Mutations in a minibinder against a DUF2147 domain-containing protein

The starting design is a 66-residue minibinder whose three helices and a long loop sit against strands and loops of a DUF2147 domain-containing protein from Bacteroidota. Nothing here is measured: all structures and effects on binding are computed predictions.

Target sequence: MKTIFLFLMGLILSTSIYAQESSVFGVWKTIDDETGEAKAYVEIYKDQNDTMSGKIIKLLQDDEDTICEKCPGDKKNQKVIGMQIIWDMIKNGDQWIDGEVLKPENGKTYSCKVWVEGDKLQVRGYIGFVYRTQTWLRVE

Starting design: MSIEEQVQETKRQLLEWLPEQGPPLVQIDEDEAKDLLLEFEGRGYESDEDLIEEVSEYAKNLFLNQ

Predicted structure:
Amino acid sequence: MKTIFLFLMGLILSTSIYAQESSVFGVWKTIDDETGEAKAYVEIYKDQNDTMSGKIIKLLQDDEDTICEKCPGDKKNQKVIGMQIIWDMIKNGDQWIDGEVLKPENGKTYSCKVWVEGDKLQVRGYIGFVYRTQTWLRVE
Amino acid sequence: MSIEEQVQETKRQLLEWLPEQGPPLVQIDEDEAKDLLLEFEGRGYESDEDLIEEVSEYAKNLFLNQ
């Protein structure tokens, strides 16, 4: 009796699925966390000193001539379209931290943490250790 | 009282207070609360209850002044 050796060369290709780092940069549609309404398009970009910033480029519910009456300093009574509302964000691992976000509707500024989850952007605003989170959607 | 118990008590006090004062959908960042409790502990308090009260009042004042 001759034994037939079948060499099963099962090469299990271990594809290491590296989670592709999703970029924070680009255009995001803001979603109000209380109403679920889309409010604006925000462009997030790399600023000087490797910080991350964001500016409003489109309003979805309001007139394009809308001004920020309640904004502080040099933003007071300026057009909301074109206004930088996120600034000084510093990358820390998969998150951007230590920056600020301005809410033009009330002119208030909050400490901010931002991170990407697939096609979603989590934007978390703080007062001390009390926070609220908005989820913005990638445009396109 | 452990630091973890201090965090939970601080959270409990703020969450009991928040519905009377503010909008819905707010949450408590326990890691930030822990960092603040550790910072305040370095200032010297006579009891854990005094420490927790001071951190809770600090947070309430920030919220009210925003």
């Amino acid at each position: 009796m001759k034994t037939i050796f079948l060499f099963l060369m099962g090469l299990i290709l271990s594809t290491s699925i590296y989670a592709q780092e999703s970029s924070v940069f680009g255009v995001w549609k803001t979603i109000d966390d209380e109403t679920g309404e889309a409010k604006a398009y925000v462009e997030i970009y790399k600023d000087q000193n490797d910080t991350m910033s964001g500016k409003i480029i489109k309003l979805l519910q309001d007139d394009e001539d809308t001004i920020c009456e309640k904004c502080p300093g040099d933003k007071k009574n300026q057009k909301v379209i074109g206004m930088q509302i996120i600034w000084d964000m510093i990358k820390n691992g998969d998150q951007w931290i230590d920056g600020e976000v301005l809410k033009p509707e009330n002119g208030k500024t909050y400490s901010c943490k931002v991170w990407v989850e697939g096609d979603k952007l989590q934007v978390r605003g703080y007062i001390g250790f009390v926070y609220r989170t908005q989820t913005w959607l990638r445009v396109e | 009282m452990s630091i973890e118990e201090q965090v939970q008590e601080t959270k409990r006090q703020l969450l009991e207070w928040l519905p009377e004062q503010g909008p819905p959908l707010v949450q408590i960042d326990e890691d930030e609360a822990k960092d603040l409790l550790l910072e305040f502990e370095g200032r010297g308090y006579e009891s854990d209850e005094d420490l927790i009260e001071e951190v809770s009042e600090y947070a309430k004042n920030l919220f009210l002044n925003q």

Side chains from all three helices surround the target's Phe129, which lies in a loop between two strands. In the binder's long loop, Gln27 and Asp29 form backbone hydrogen bonds with target Tyr131 and Phe129, respectively. The binder's last residue, Gln66, rests against target Lys108, Tyr110 and Ile127. Each variant is made from the running best, initially this design, and compared with it.

1. What does L25Y, which puts an aromatic ring in the binder's long loop, do? Prediction: The variant comes out about level with the starting design, which remains the running best. Leu25 lies against the target's Asp33 and Glu34, whereas tyrosine only grazes that pair, along with target Tyr131 and Arg132. Leucine's contact with two acidic residues may be worth little, so loosening it costs little.

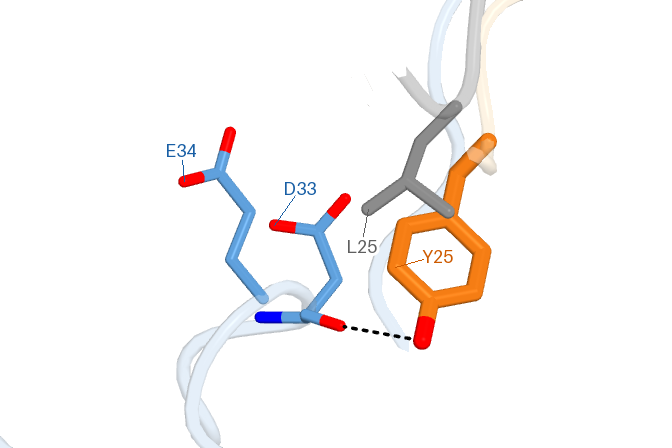
L25Y beside target Asp33 and Glu34, with the old side chain gray, the new one orange and target residues blue. Dashes in these pictures mark polar contacts in a single prediction; only those that persist from model to model count as bonds in the text.

2. How does the design respond when A33L enlarges a side chain in helix 2? Prediction: Predicted binding is weaker, and alanine stays. The binder's Ala33 sits against target Phe129, but the leucine variant cannot be placed reliably on the target, so its contacts are unknown. A reasonable inference is that the space beside the ring fits a methyl group and little more.

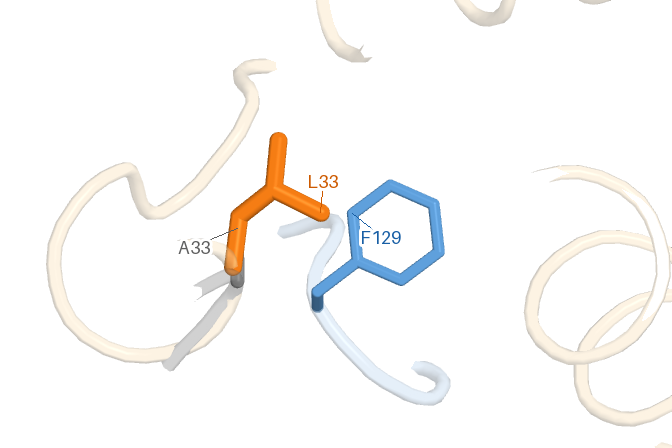
The binder's A33L mutation, shown with target Phe129.

3. T10V exchanges a hydroxyl for a methyl group in helix 1. Does it matter? Prediction: Predicted binding is essentially unchanged, and the mutation is not kept. Threonine and valine have nearly the same branched shape, and both contact target Phe129. Shape seems to count for more than polarity in this exchange.

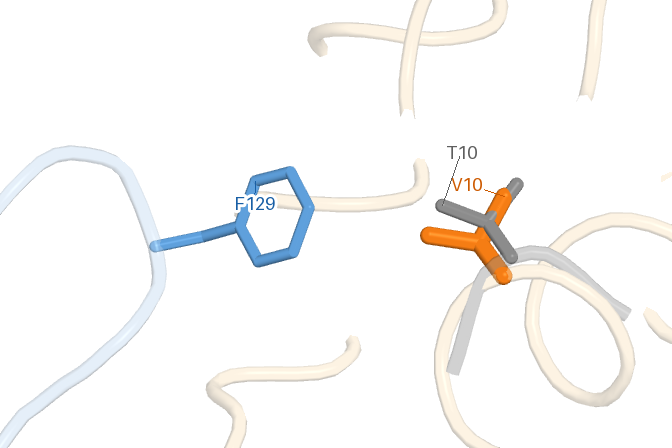
T10V, shown with target Phe129.

4. What follows when F63T puts a small polar residue in place of a ring in helix 3? Prediction: This variant comes out behind and is set aside. Phe63 covers the target's Ile127 and Val130, two nonpolar strand residues. With threonine there is no dependable model of the complex, but the side chain is plausibly too short and too polar to cover that patch.

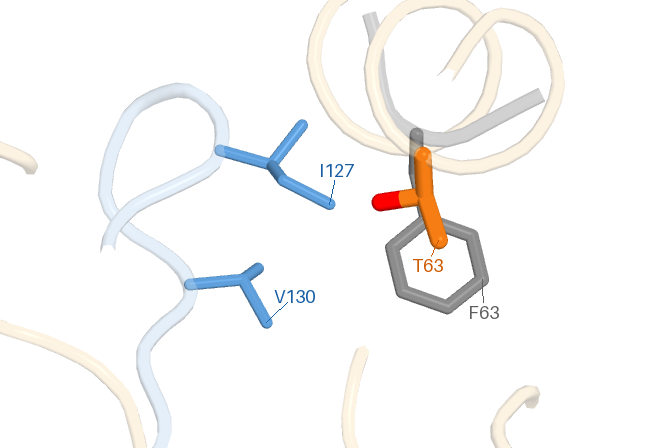
F63T, with target Ile127 and Val130.

5. E32M replaces an acidic side chain in helix 2 with an uncharged one of similar length. How does it fare? Prediction: It comes out ahead and becomes the running best. Glu32 makes only glancing contact with target Tyr126 and Phe129, while Met32 settles against both. Methionine's flexible, sulfur-containing chain suits aromatic rings, and it can probably cover these without the cost of stripping water from a carboxylate.

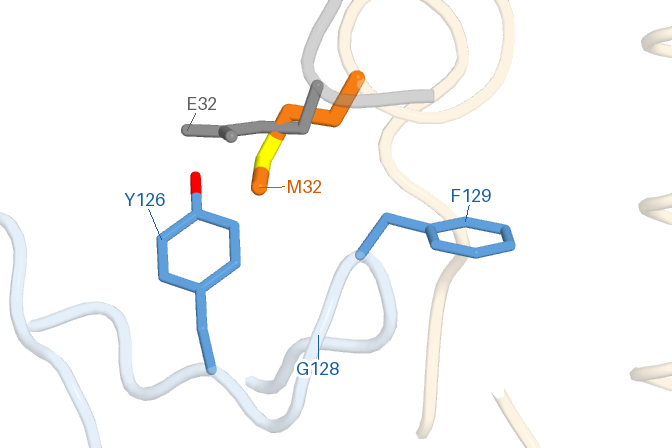
E32M, with target Tyr126, Gly128 and Phe129.

6. What happens when D29M makes a similar exchange in the long loop? Prediction: Predicted binding is far weaker, so Asp29 stays. Aspartate hydrogen-bonds to target Tyr126, contacts Tyr126, Phe129 and Tyr131, and pairs its backbone with that of Phe129. The methionine variant has no trustworthy bound arrangement. Losing the polar link to Tyr126 may unsettle the loop, which would explain why similar exchanges three residues apart behave so differently.

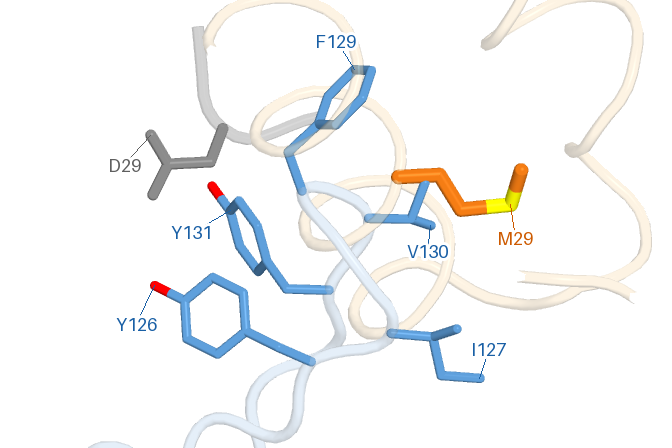
D29M laid onto the earlier design's pose, with target Tyr126, Ile127, Phe129, Val130 and Tyr131.

7. L36K brings a positive charge into helix 2. What is the effect? Prediction: The variant moves ahead in the prediction, and L36K joins E32M in the running best. Lys36 contacts target Phe129 just as leucine does, while the binder's Asp29 stops leaning on that residue but keeps its backbone bond. These contacts do not explain the gain. Lysine might lay its carbon chain along the ring while its charge favors the acidic binder surface nearby.

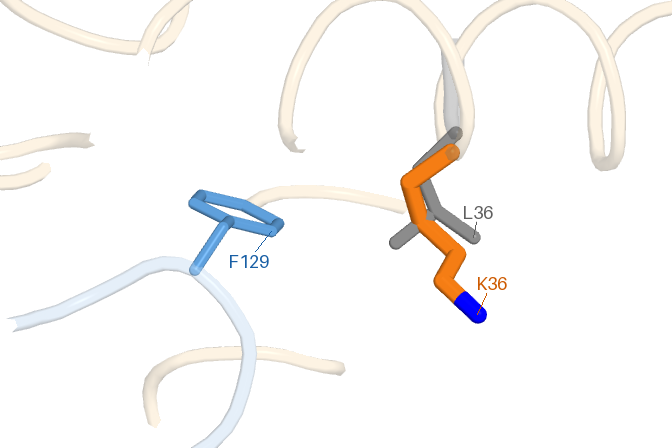
L36K, shown with target Phe129.

8. Does the larger side chain introduced by L18F in helix 1 change anything? Prediction: Predicted binding is stronger, and the mutation is carried forward. Leu18 has no consistent contact with the target, whereas Phe18 reaches the target's Val130. The ring probably helps by spanning a gap and burying more of this nonpolar strand residue.

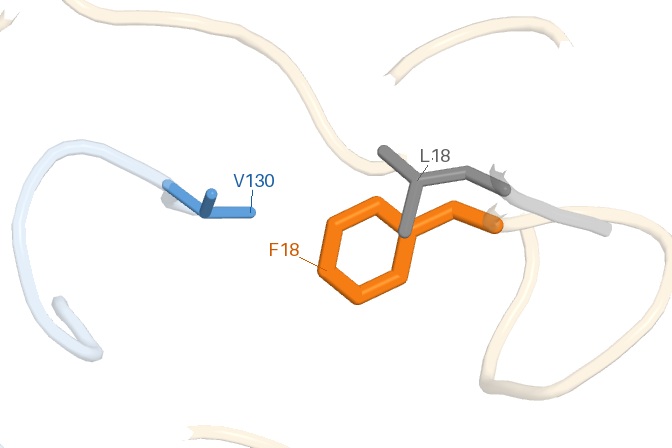
L18F, shown with target Val130.

9. How does V26N, which places an amide in the long loop, compare? Prediction: It falls behind the running best and is dropped. Val26 nestles against target Val130 and Arg132; Asn26 instead makes a backbone hydrogen bond with target Tyr131. The binder's Pro24 gains a backbone bond to Arg132, and its Leu25 meets target Tyr110 and Ile127, but its Asp29 loses both the hydrogen bond and the packing with target Tyr126. The loop apparently shifts, and the new contacts seem not to repay the lost ones.

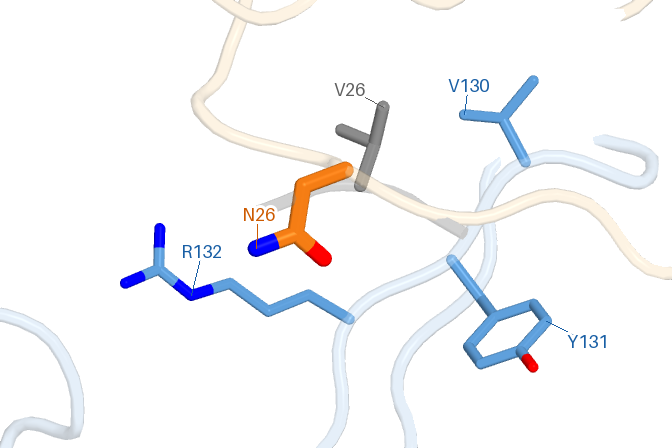
V26N, with target Val130, Tyr131 and Arg132.

10. What does F63M, a flexible chain in place of the ring in helix 3, do? Prediction: The two designs are roughly tied, and Phe63 stays. In the running best, Phe63 now only brushes target Ile127. Met63 lies against both Ile127 and Val130, but the binder's Phe18 loses its contact with Val130, so gain and loss may cancel. Taken with F63T, this suggests that nonpolar bulk matters here more than aromaticity.

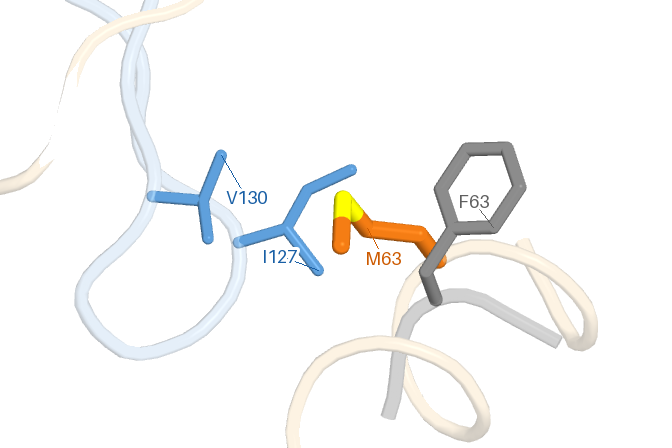
F63M, with target Ile127 and Val130.

11. M32V keeps this helix 2 position nonpolar but makes it short and branched. What results? Prediction: Predicted binding weakens, and methionine is retained. Met32 touches target Tyr126 and Phe129, while Val32 reaches only Phe129. A new hydrogen bond from the binder's Gln66 to the backbone of target Thr109 does not make up the difference. Reach toward Tyr126 likely matters, and valine's lower preference for helices may add to the cost.

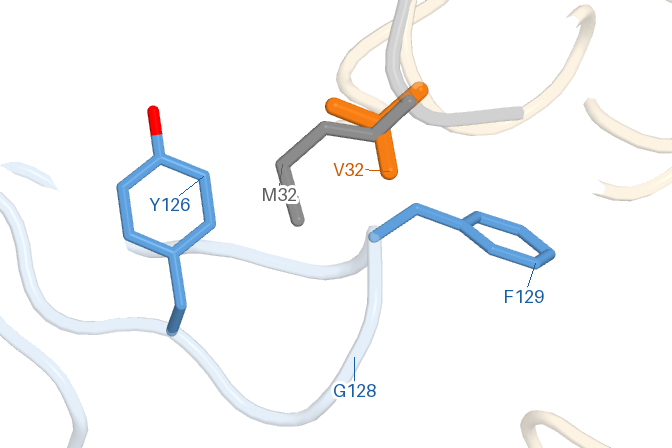
M32V, with target Tyr126, Gly128 and Phe129.

12. How does an aromatic residue in the long loop fare when the mutation is D29F? Prediction: The variant comes out far behind and is discarded. Asp29 holds hydrogen bonds to target Tyr126 and the Phe129 backbone, and fits against Tyr126 and Tyr131. With phenylalanine, the binder's placement is too uncertain to read contacts from. Both larger, nonpolar replacements do badly, which points to a need for a compact hydrogen-bonding residue despite the aromatic surroundings.

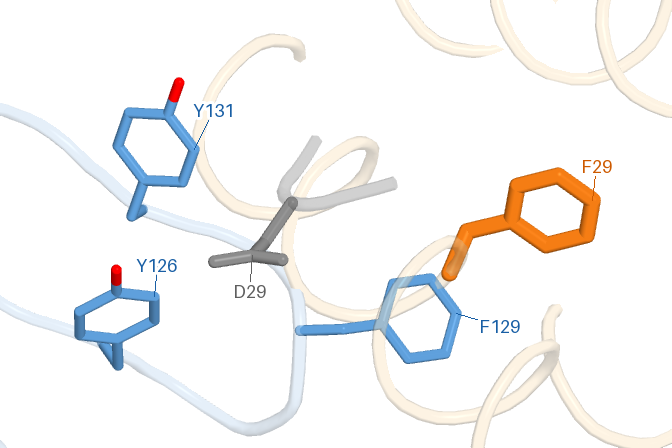
D29F laid onto the earlier design's pose, with target Tyr126, Phe129 and Tyr131.

13. Y58W widens an aromatic side chain in helix 3. What is the outcome? Prediction: There is no appreciable change in predicted binding, so tyrosine stays. Tyr58 contacts target Phe129 in the running best, and Trp58 keeps that contact while extending to target Gly128. Either ring seems able to flank Phe129, and a glycine offers little extra surface to bury.

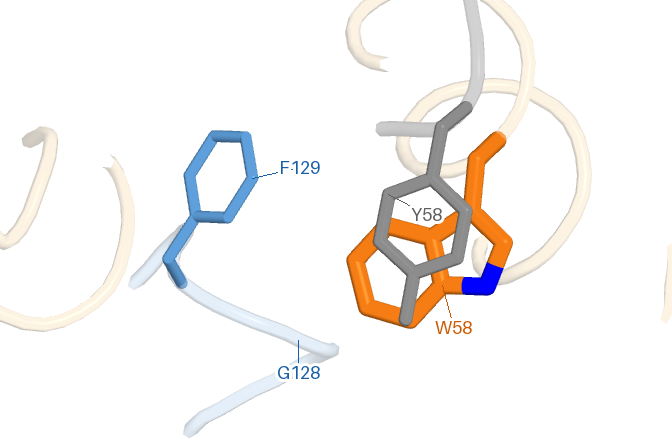
Y58W, with target Gly128 and Phe129.

14. What if L25D adds a negative charge to the long loop? Prediction: It finishes about even with the running best and is not adopted. Leu25 rests on the target's Asp33, whereas Asp25 leaves it and only skims target Tyr131 and Arg132. With leucine, tyrosine and aspartate all performing alike, this position appears to contribute little.

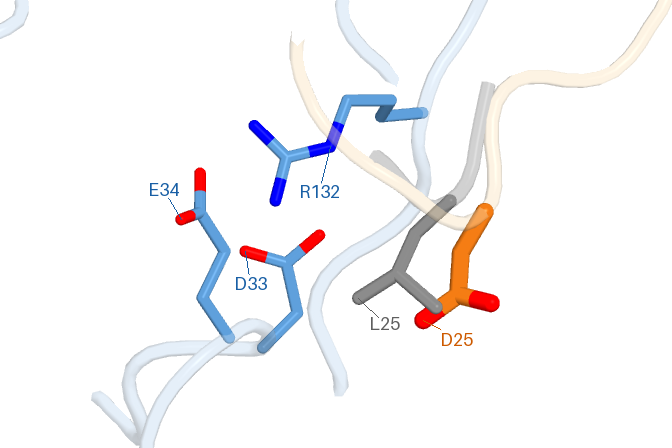
L25D, with target Asp33, Glu34 and Arg132.

15. P23Q replaces one of two consecutive prolines in the long loop. How does the design respond? Prediction: Predicted binding is stronger, making this variant the running best. Pro23 sits against target Arg132, and Gln23 scarcely reaches it, so direct contacts do not account for the improvement. Releasing proline's backbone constraint may let the loop sit more comfortably, though that is conjecture.

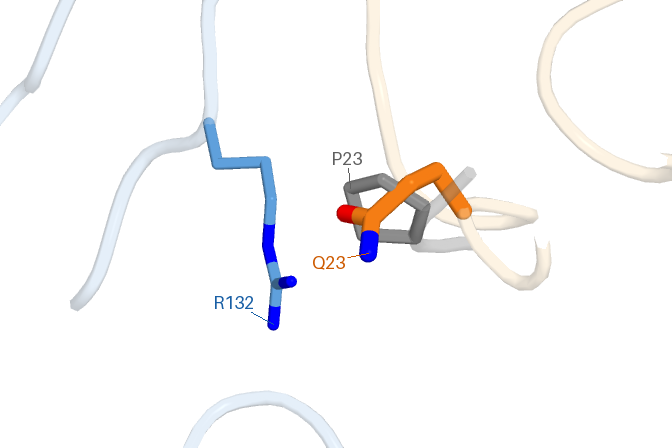
P23Q, shown with target Arg132.

16. Does E16D, which shortens an acidic side chain in helix 1, have an effect? Prediction: Predicted binding holds steady, and the running best is unchanged. Neither Glu16 nor Asp16 makes lasting contact with the target. A mutation that preserves charge away from the interface presumably leaves the binding surface as it is.

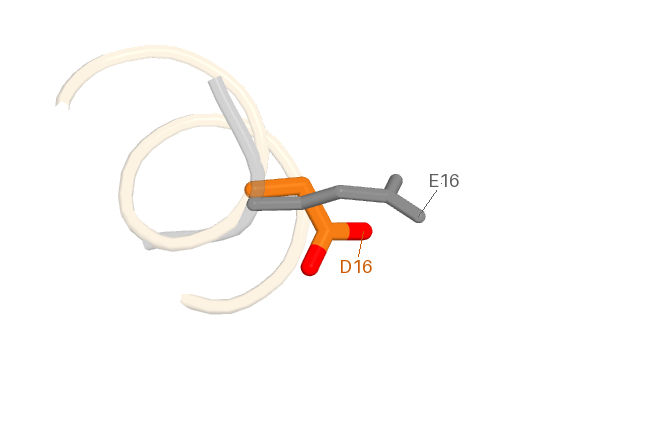
E16D, with no target residue near enough to draw.

17. L14K exchanges leucine for lysine, this time in helix 1. What happens? Prediction: The variant lands far behind, and Leu14 stays. Leucine contacts target Phe129, while lysine finds no stable partner on the target. The binder's Phe18 and Ile28 both lose target Val130, and its Gln66 no longer lies against target Lys108. New contacts from binder Leu62 to target Ile127 and Val130, and a backbone hydrogen bond from binder Asn65 to Lys108, do not compensate. Leu14 probably supports a nonpolar cluster that a charge disrupts.

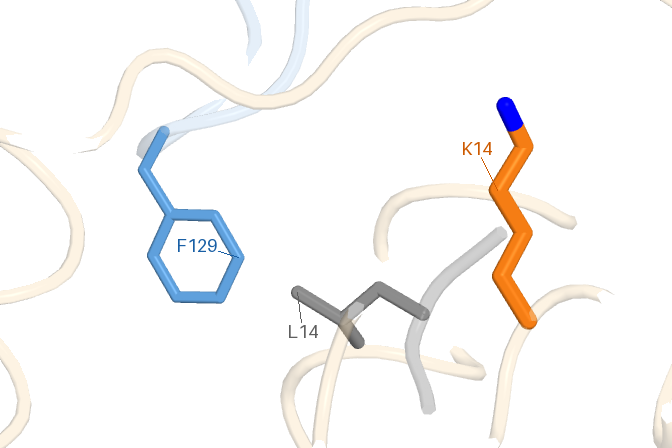
L14K, shown with target Phe129.

18. What comes of L62M, an unbranched replacement for a leucine in helix 3? Prediction: The variant is on a par with the running best, which stands. Leucine and methionine alike make only slight contact with target Ile127 and Gly128. The position seems to lie at the rim of the interface, where either nonpolar chain serves.

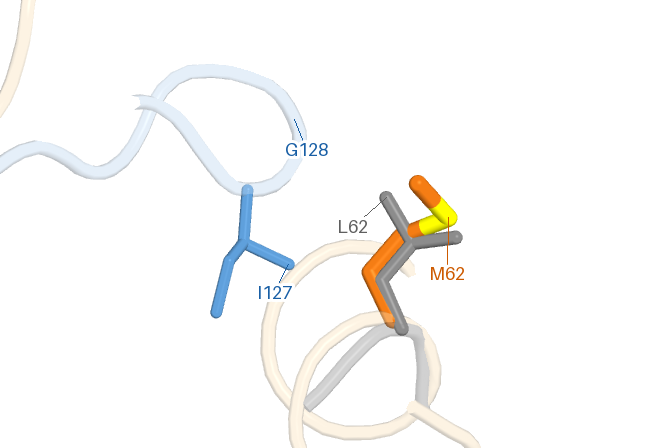
L62M, with target Ile127 and Gly128.

The best design overall carries L18F, P23Q, E32M and L36K. Its predicted binding is far stronger than that of the starting design, and its interface is modelled with confidence.

Final design: MSIEEQVQETKRQLLEWFPEQGQPLVQIDEDMAKDKLLEFEGRGYESDEDLIEEVSEYAKNLFLNQ

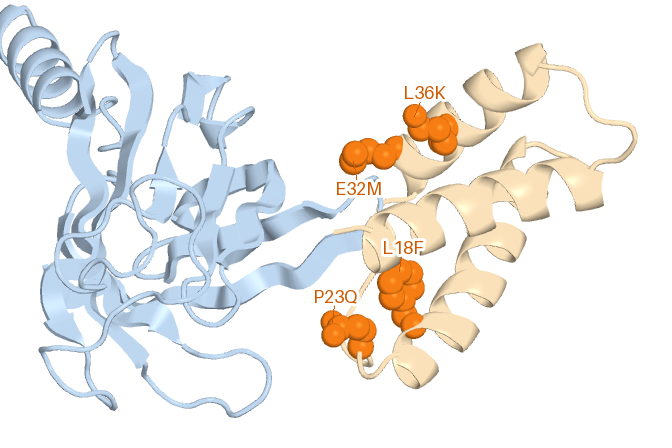
The whole final complex, with the target pale blue, the binder pale orange and the side chains that differ from the start as orange spheres.

The predictions favor a binder that encloses the target's Phe129 and covers the neighboring Tyr126 and Val130. On the binder, that means a nonpolar leucine at 14, a small alanine at 33, a long, uncharged methionine at 32 and a phenylalanine at 18. Binder Thr10, Ile28, Val55, Tyr58 and Ala59 also line the site, as does position 36, where lysine is preferred to leucine. Position 63 accepts a large nonpolar side chain, either phenylalanine or methionine.

In the binder's long loop, the predictions favor Val26 against target Val130 and Arg132, backbone pairing through Gln27 and Asp29, and the hydrogen bond from Asp29 to target Tyr126. Glutamine is preferred to proline at 23, for unclear reasons. Binder positions 10, 16, 25, 58 and 62 tolerate the mutations tried. The changes most to avoid are a bulky nonpolar residue at 29 and lysine at 14, followed by extra bulk at 33, a short side chain at 32, and small polar residues at 26 or 63.